# Fitting a nanobody to the methionines and strand edge of an SCP2 domain

The site on this bacterial SCP2 domain-containing protein posed a mixed chemical problem. Its helices exposed flexible, greasy methionines and a phenylalanine, while the neighbouring strand and loop offered backbone hydrogen bonding groups among charged side chains. A binder covering both had to bury nonpolar surface without leaving polar groups stranded.

Target sequence: MDLATLTAGMKERIEAKPAFGNSVKFDFGDAGKIHIDGKNGNTVTNDDGAADCTLKIALGDFIDMVEGRLNGMNAFMSGKLKVDGDMSVAMKLQSIIG

Starting nanobody: QVQLVESGGGMVQPGGSLRLSCAASGFTISGYIMSWVRRAPGKGPEWVSTINDKGDYTSYADSVKGRFTISRDNAKNTLYLQMNSLKPEDTALYYCTAILARRKSGLTFEDSYWGQGTQVTVSS

A model of the two together, with the target as the first chain:
Amino acid sequence: MDLATLTAGMKERIEAKPAFGNSVKFDFGDAGKIHIDGKNGNTVTNDDGAADCTLKIALGDFIDMVEGRLNGMNAFMSGKLKVDGDMSVAMKLQSIIG
Amino acid sequence: QVQLVESGGGMVQPGGSLRLSCAASGFTISGYIMSWVRRAPGKGPEWVSTINDKGDYTSYADSVKGRFTISRDNAKNTLYLQMNSLKPEDTALYYCTAILARRKSGLTFEDSYWGQGTQVTVSS
Repeated sequence: MDLATLTAGMKERIEAKPAFGNSVKFDFGDAGKIHIDGKNGNTVTNDDGAADCTLKIALGDFIDMVEGRLNGMNAFMSGKLKVDGDMSVAMKLQSIIG
Repeated sequence: QVQLVESGGGMVQPGGSLRLSCAASGFTISGYIMSWVRRAPGKGPEWVSTINDKGDYTSYADSVKGRFTISRDNAKNTLYLQMNSLKPEDTALYYCTAILARRKSGLTFEDSYWGQGTQVTVSS
């Protein structure tokens, strides 16, 4: 599973939903980024940009999360996930995309 | 001095209920994301539930979903955990944690304030 596939999956999860109202960036370091702009029709891109919340996590760990092998709070507790900005925005995103 | 003090633990039979409280002092919880974390005998910490600073978003571990309810009262500076349909597997020391909801640089779980815990024992 690669960045393009993960990005397409994220689009499917959020594009049909009401505008999220905030922005979130998943930062995989050298492996790239997924940026969700809920202020402009839930736009999902791989561009770098500002976000209300930036979630720093290795791409492999993010894949584990998407595939159900790693819970997001367990990633946070174990130091695999680092949060910059407004952590409540990440919780809001999780409640919407399930 | 910053302090989180848990209470409401005790012994209860399977199927029973308990309500845990966590009183904060030395800071106001209104800007903090609050969590319950438990440690069973011989095991590492296990996340139970989290509630955001405003109280409008909550999340639960799969093992407790539908049985436990997290809530907060910012005016009383207190976090709660209602635990229903308790099972022997819920036996643990339950800790309250608090972390700032917003910070420009790197939050990790190690930045959390912790209480000393309250013991919950579920046994027949």

Residues are numbered sequentially along each chain, not by an antibody scheme. All structures and outcomes came from comparing computed interfaces, and nothing was measured.

In the starting model, the binder's CDR3 ran along target residues K82 to M87 and formed backbone hydrogen bonds with them. CDR1 and CDR2 gathered around target M91, while framework and CDR3 side chains covered target M73, F76 and M77. Each design was made from and compared with the reference, the best design up to that point, beginning with this nanobody.

## The F76 and M77 patch and the CDR2 surface

With S105K/F109P, the binder likely ranked alongside the reference in predicted binding. Proline lay against target F76 and M77, as the phenylalanine had, and binder W114 gained a contact with M77. The lysine at 105 only grazed target D84, like the serine before it. An aromatic ring at 109 therefore looked dispensable, though neither replacement was kept.

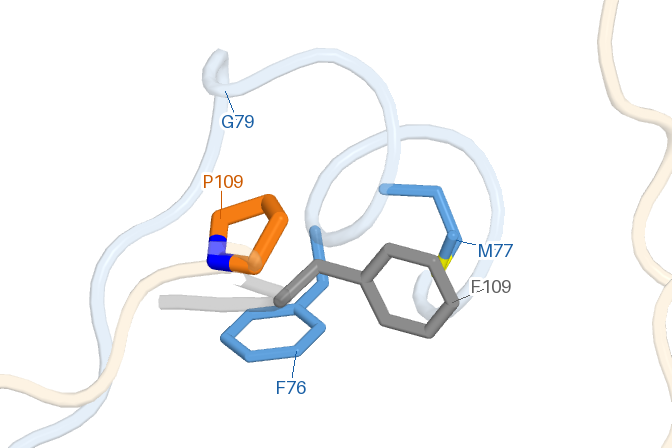
F109P beside target F76, M77 and G79, with the old side chain in gray, the new one in orange and target residues in blue. Only one of the repeated predictions is pictured each time, with dashes for its possible hydrogen bonds; the description keeps to bonds found in a majority of the models.

From what the model said, N52M/F109Y likely diminished binding. Tyrosine preserved the contacts with target F76 and M77, and the methionine at 52 reached target S88 as well as M91. However, binder I33 lost its contact with M91, and binder D53 its hydrogen bond to S88. The longer side chain at 52 may have crowded its neighbours, although it was not tested alone.

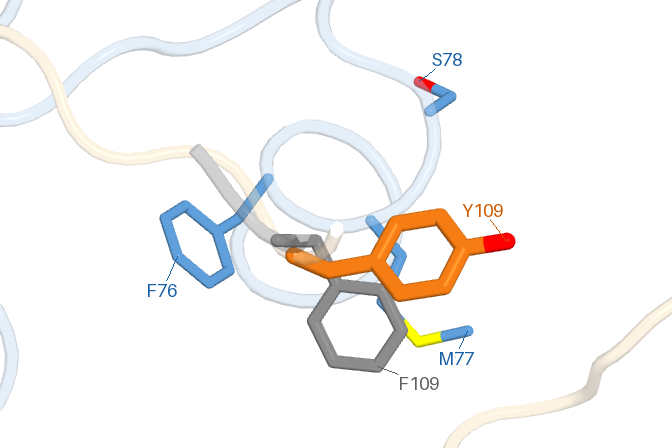
F109Y with target F76, M77 and S78.

With T50A/D53L/T108N, the predicted association with the target seemed to deteriorate. In the reference, binder T50 had rested on target M91, D53 had hydrogen bonded to target S88, and T108 had leaned on target K82. The model could not place the new design reliably, so there were no new contacts to show which change mattered.

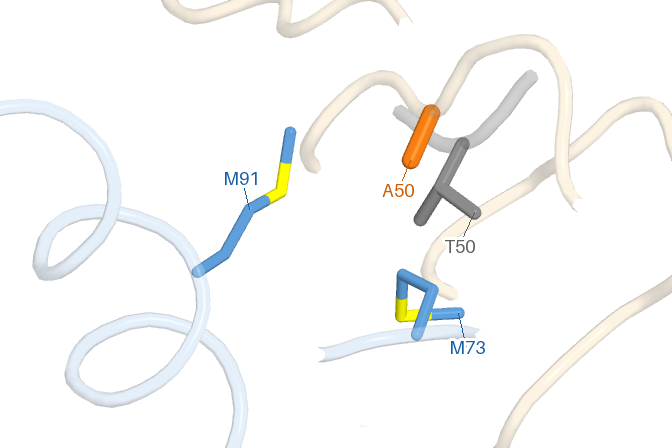
T50A with target M73 and M91.

The K104N/F109R design was predicted to rank about level with the reference and was set aside. Arginine at 109 left target F76, lay along M77, S78 and G79, and hydrogen bonded to the M77 backbone, while position 104 stayed at the fringe near target D84. Elsewhere, binder W47 gained a backbone hydrogen bond to target N74, and binder Y57 lost touch with target S95. These gains and losses may have cancelled.

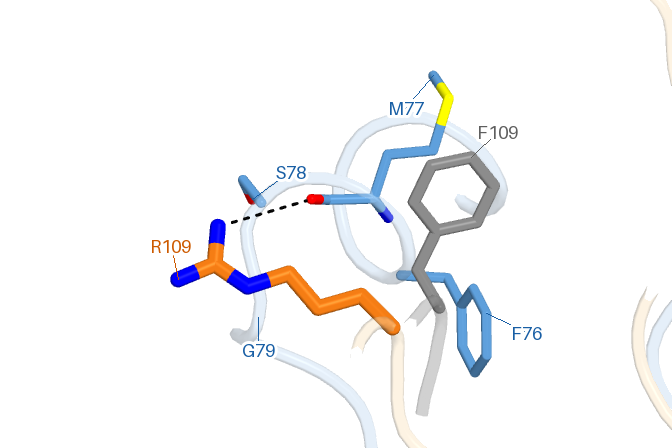
F109R with target F76, M77, S78 and G79.

According to the model, D53N/Y57E likely diminished binding severely. No dependable binding arrangement emerged. The binder's Y57 had spread across target M91, K92 and S95, and a charged glutamate would be a poor substitute for that broad ring. Yet the aspartate facing target S88 lost its charge at the same time, so either replacement could have been responsible.

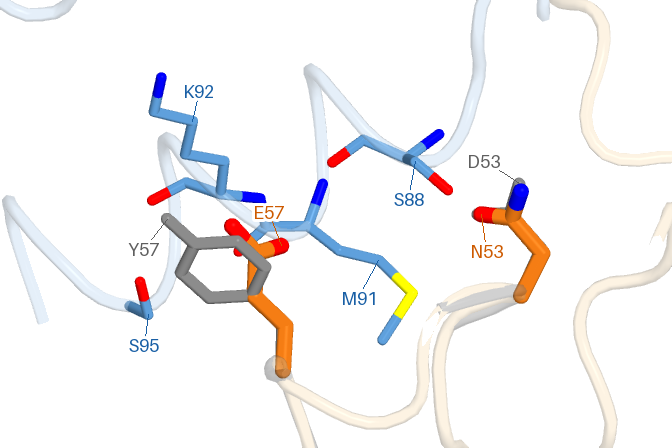
Y57E and D53N, laid onto the earlier design's pose, with target S88, M91, K92 and S95.

With T108S/F109E, the modelled association seemed to weaken. Position 108 let go of target K82, and position 109 of target F76 and M77. Binder W114 picked up M77, but binder Y57 lost target M91 and S95. Burying a carboxylate against nonpolar side chains is costly, which may explain why glutamate made no lasting contact where the longer arginine had found a backbone partner.

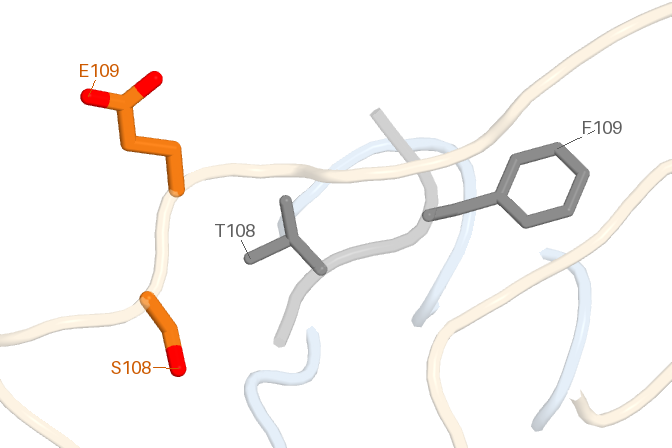
F109E and T108S, with the old binder laid onto the new pose and no target residue near enough to draw.

With K104R/F109A, the binder likely ranked above the reference in predicted binding. Where lysine had only brushed target D84 and G85, R104 formed a backbone-to-backbone hydrogen bond with G85. Alanine, despite its size, still touched target F76 and M77. Since the new bond involved no side chain, the pair may have helped by letting CDR3 settle differently. Both replacements were carried forward in the new reference.

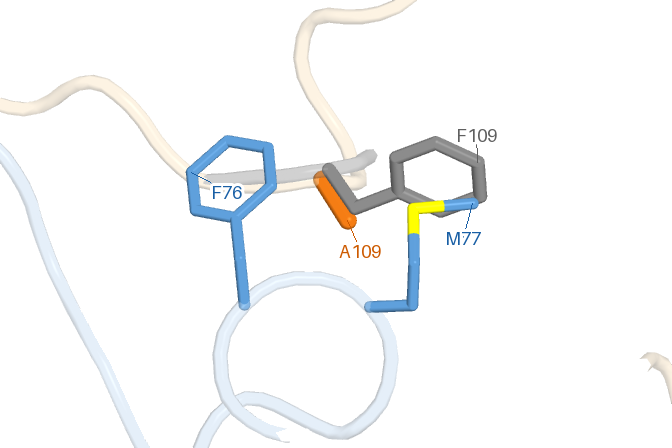
F109A with target F76 and M77.

## Around target S88 and M91

The model indicated that I33R/T50V/R103G likely reduced binding sharply, and it found no convincing placement for this design. Binder I33 had sat against target M87 and M91, T50 against M91, and the R103 backbone had paired with target G85. A charge among the methionines was a plausible cause, but so were the loss of the threonine hydroxyl and the extra flexibility of glycine.

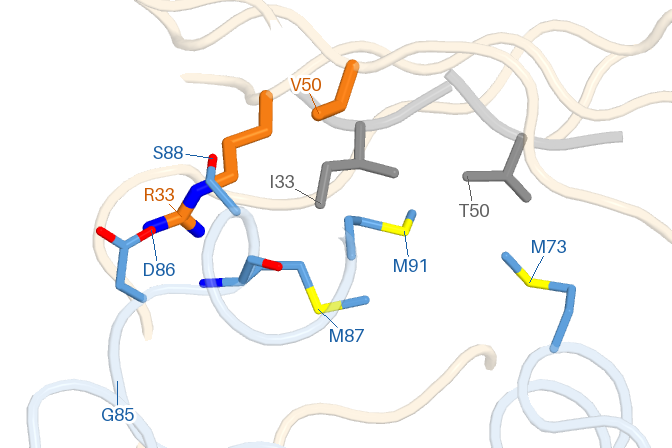
I33R and T50V with target M73, G85, D86, M87, S88 and M91.

With D53T alone, the predicted association seemed to deteriorate greatly. Aspartate had hydrogen bonded to target S88, and with threonine the binder no longer had a well-defined position on the target. Threonine can also hydrogen bond, but it is neutral and branches close to the backbone. Together with the earlier designs carrying leucine and asparagine here, this suggested that the charge or shape of aspartate mattered.

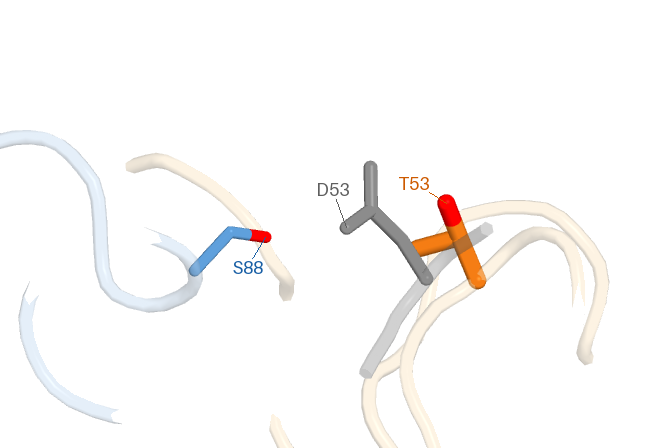
D53T with target S88.

The I51F/Y57F/L107G design likely fell far below the reference in predicted binding. Position 51 lost its faint contact with target M91, while F57 kept target M91 and S95 but not K92. Glycine at 107 preserved the backbone bond to target V83 but had no side chain to rest against it.

Binder I33 and I99 gained contacts with target S88 and M87, respectively. However, binder N52 left target M91, and the hydrogen bonds from binder D53 to target S88 and from binder G106 to target D84 disappeared. The disturbance was too widespread to assign to one replacement.

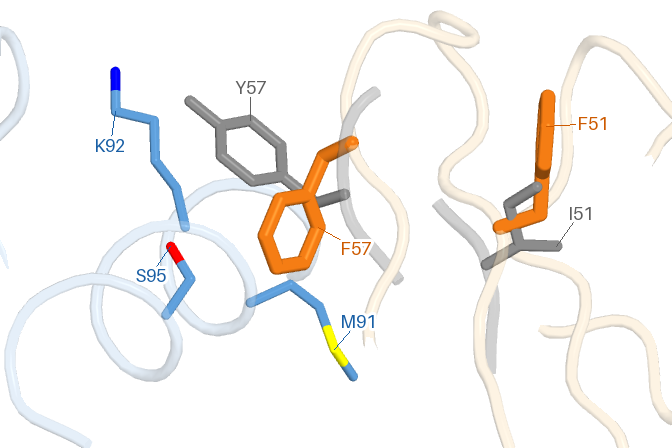
Y57F and I51F with target M91, K92 and S95.

## CDR3 along the target's strand and loop

From what the model said, A101S/S105L likely weakened binding a great deal. The binder's A101 had paired its backbone with target M87, and S105 had only skimmed target V83 and D84. The new complex was too uncertain to read. A hydroxyl beside the backbone pairing, or a bulky nonpolar group at 105, might have upset the loop's shape.

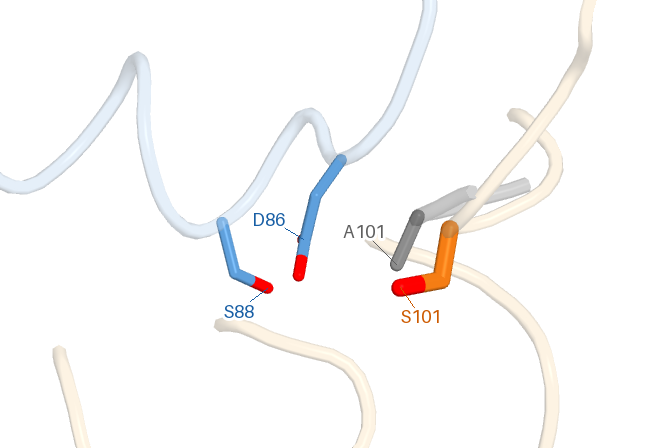
A101S with target D86 and S88.

With R103Q/T108S, the computed association seemed to worsen. Glutamine kept the backbone hydrogen bond with target G85, and serine still lay against target K82, so the contacts did not explain the decline.

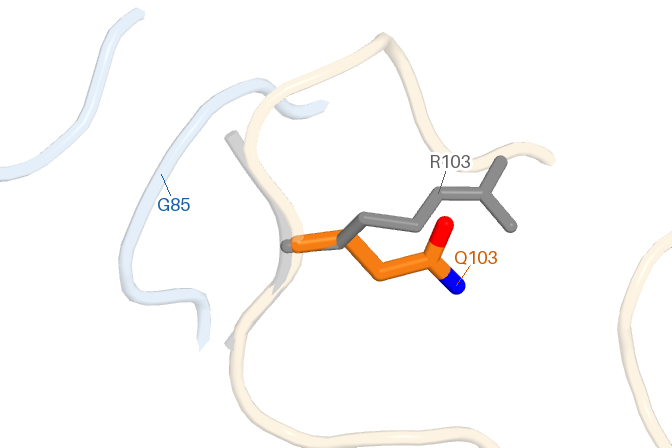
R103Q with target G85.

With R102K/R103S/S112L, the binder was predicted to rank above the reference. Serine at 112 had made no consistent contact, whereas leucine reached target F76 and M77, a good chemical match for its nonpolar side chain. S103 retained the backbone bond to target G85, and K102 stayed against target D86, though without the arginine's salt bridge in this model.

Binder I99 and L107 also gained contacts with target M87, and binder N52 a hydrogen bond to target S88. In exchange, L107 stopped resting on target V83, and binder G106 lost its bond to target D84. Fuller coverage of nonpolar surface was a reasonable explanation, but no replacement was isolated. All three passed into the new reference.

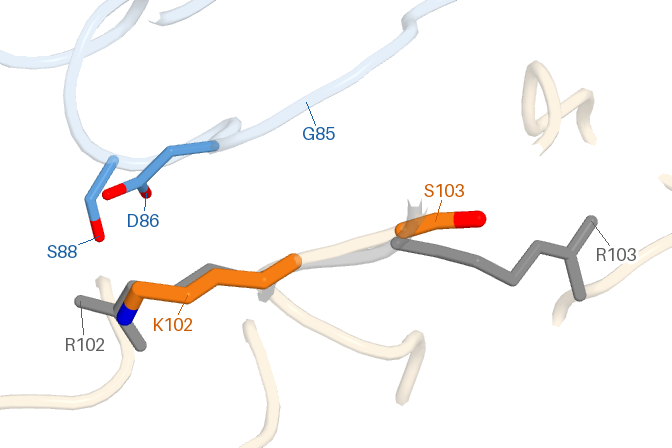
R102K and R103S with target G85, D86 and S88.

## CDR2 and the flanks of CDR3

The model suggested that S59N/L100I/R104L likely diminished binding substantially. The replaced residues had little direct contact: N59 grazed target Q94 as well as M91, I100 brushed target M87 as leucine had, and position 104 lost its slight touch on target D84.

Elsewhere, binder W47 and G106 gained backbone hydrogen bonds to target N74 and D84. Meanwhile, binder I33 and T50 came away from target M91 and M73, respectively, and binder N52 lost its bond to target S88. The effect may thus have been indirect, through a shift in how the binder sat.

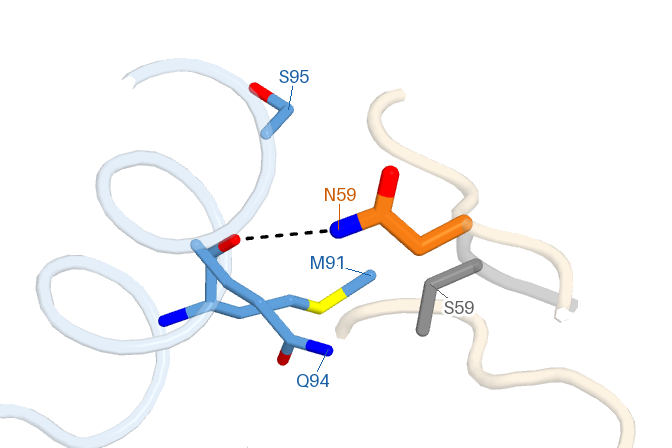
S59N with target M91, Q94 and S95.

With N52S alone, the predicted association seemed to improve, and this design became the reference. Serine stayed against target M91 but gave up the asparagine's hydrogen bond to target S88, which binder I33 now touched. Binder D53 also lost its bond to S88, and binder T50 and Y57 lost target M73 and S95, respectively.

These contacts did not readily explain the gain. A smaller residue may have eased crowding, which would also fit the earlier design with methionine here. The result further suggested that the value of D53 went beyond its hydrogen bond.

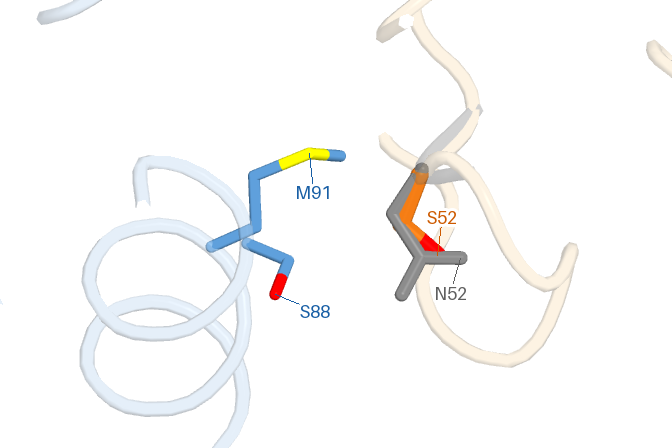
N52S with target S88 and M91.

With T50Y/G106Q, the binder likely ranked far below the reference in predicted binding. Tyrosine reached target M73 in addition to M91. Glutamine settled against target K82 and D84, with a backbone hydrogen bond to D84, where glycine had hardly made contact. However, binder I33, I99 and A109 lost target S88, M87 and F76, respectively. The added bulk may have propped the surfaces apart elsewhere.

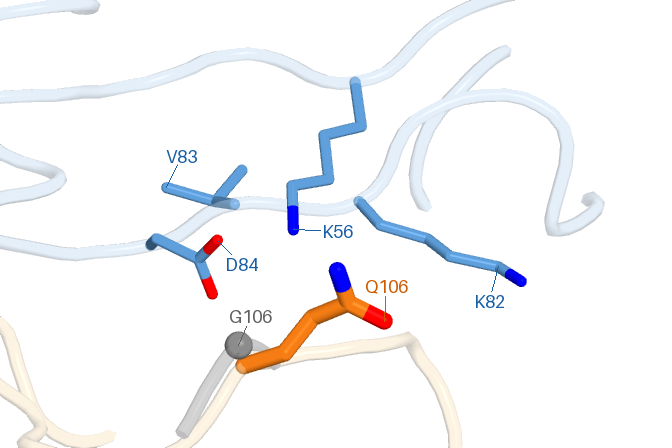
G106Q with target K56, K82, V83 and D84.

## The whole interface

The best design overall carried N52S/R102K/R103S/K104R/F109A/S112L. It ranked far above the starting nanobody in predicted binding, and its interface was modelled with confidence.

Final sequence: QVQLVESGGGMVQPGGSLRLSCAASGFTISGYIMSWVRRAPGKGPEWVSTISDKGDYTSYADSVKGRFTISRDNAKNTLYLQMNSLKPEDTALYYCTAILAKSRSGLTAEDLYWGQGTQVTVSS

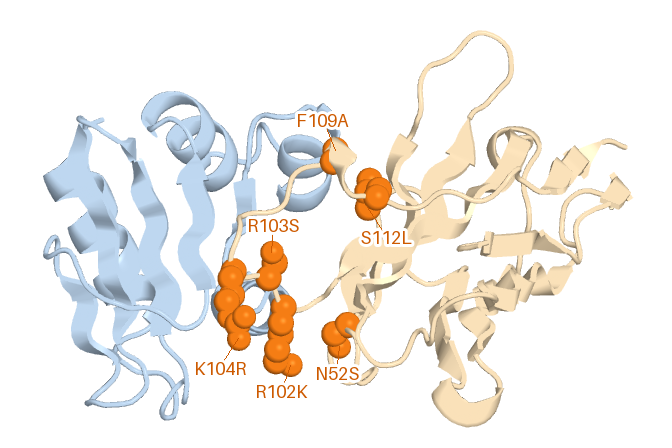
The final complex, with the target in pale blue, the binder in pale orange and the side chains that differ from the start as orange spheres.

The predictions favored nonpolar cover for the target's helices. Binder I33, T50, S52 and Y57 surrounded target M91, while binder I99, A109 and L112 covered the target's F76 and M77 patch. Framework residues V37 and W114 also met target M77, and W47 met target N71 and M73. Binder position 109 needed no ring, and a small serine was preferred to asparagine at 52.

Along the strand and loop, the predictions favored a CDR3 that paired the backbones of A101, S103 and L107 with target M87, G85 and V83. Beside these, binder T108 rested on target K82, and the positive K102 formed a salt bridge with target D86 in the final model.

They also favored keeping aspartate at binder position 53, where threonine alone caused a large predicted loss. Other warnings came from combined replacements and were less certain: charge at 33 or 57, glutamate at 109, bulk at 50, 51, 52 or 106, glycine at 103 or 107, and leucine at 104 or 105. Even where a larger side chain added contacts of its own, the predictions tended to favor preserving the fit of the surrounding interface.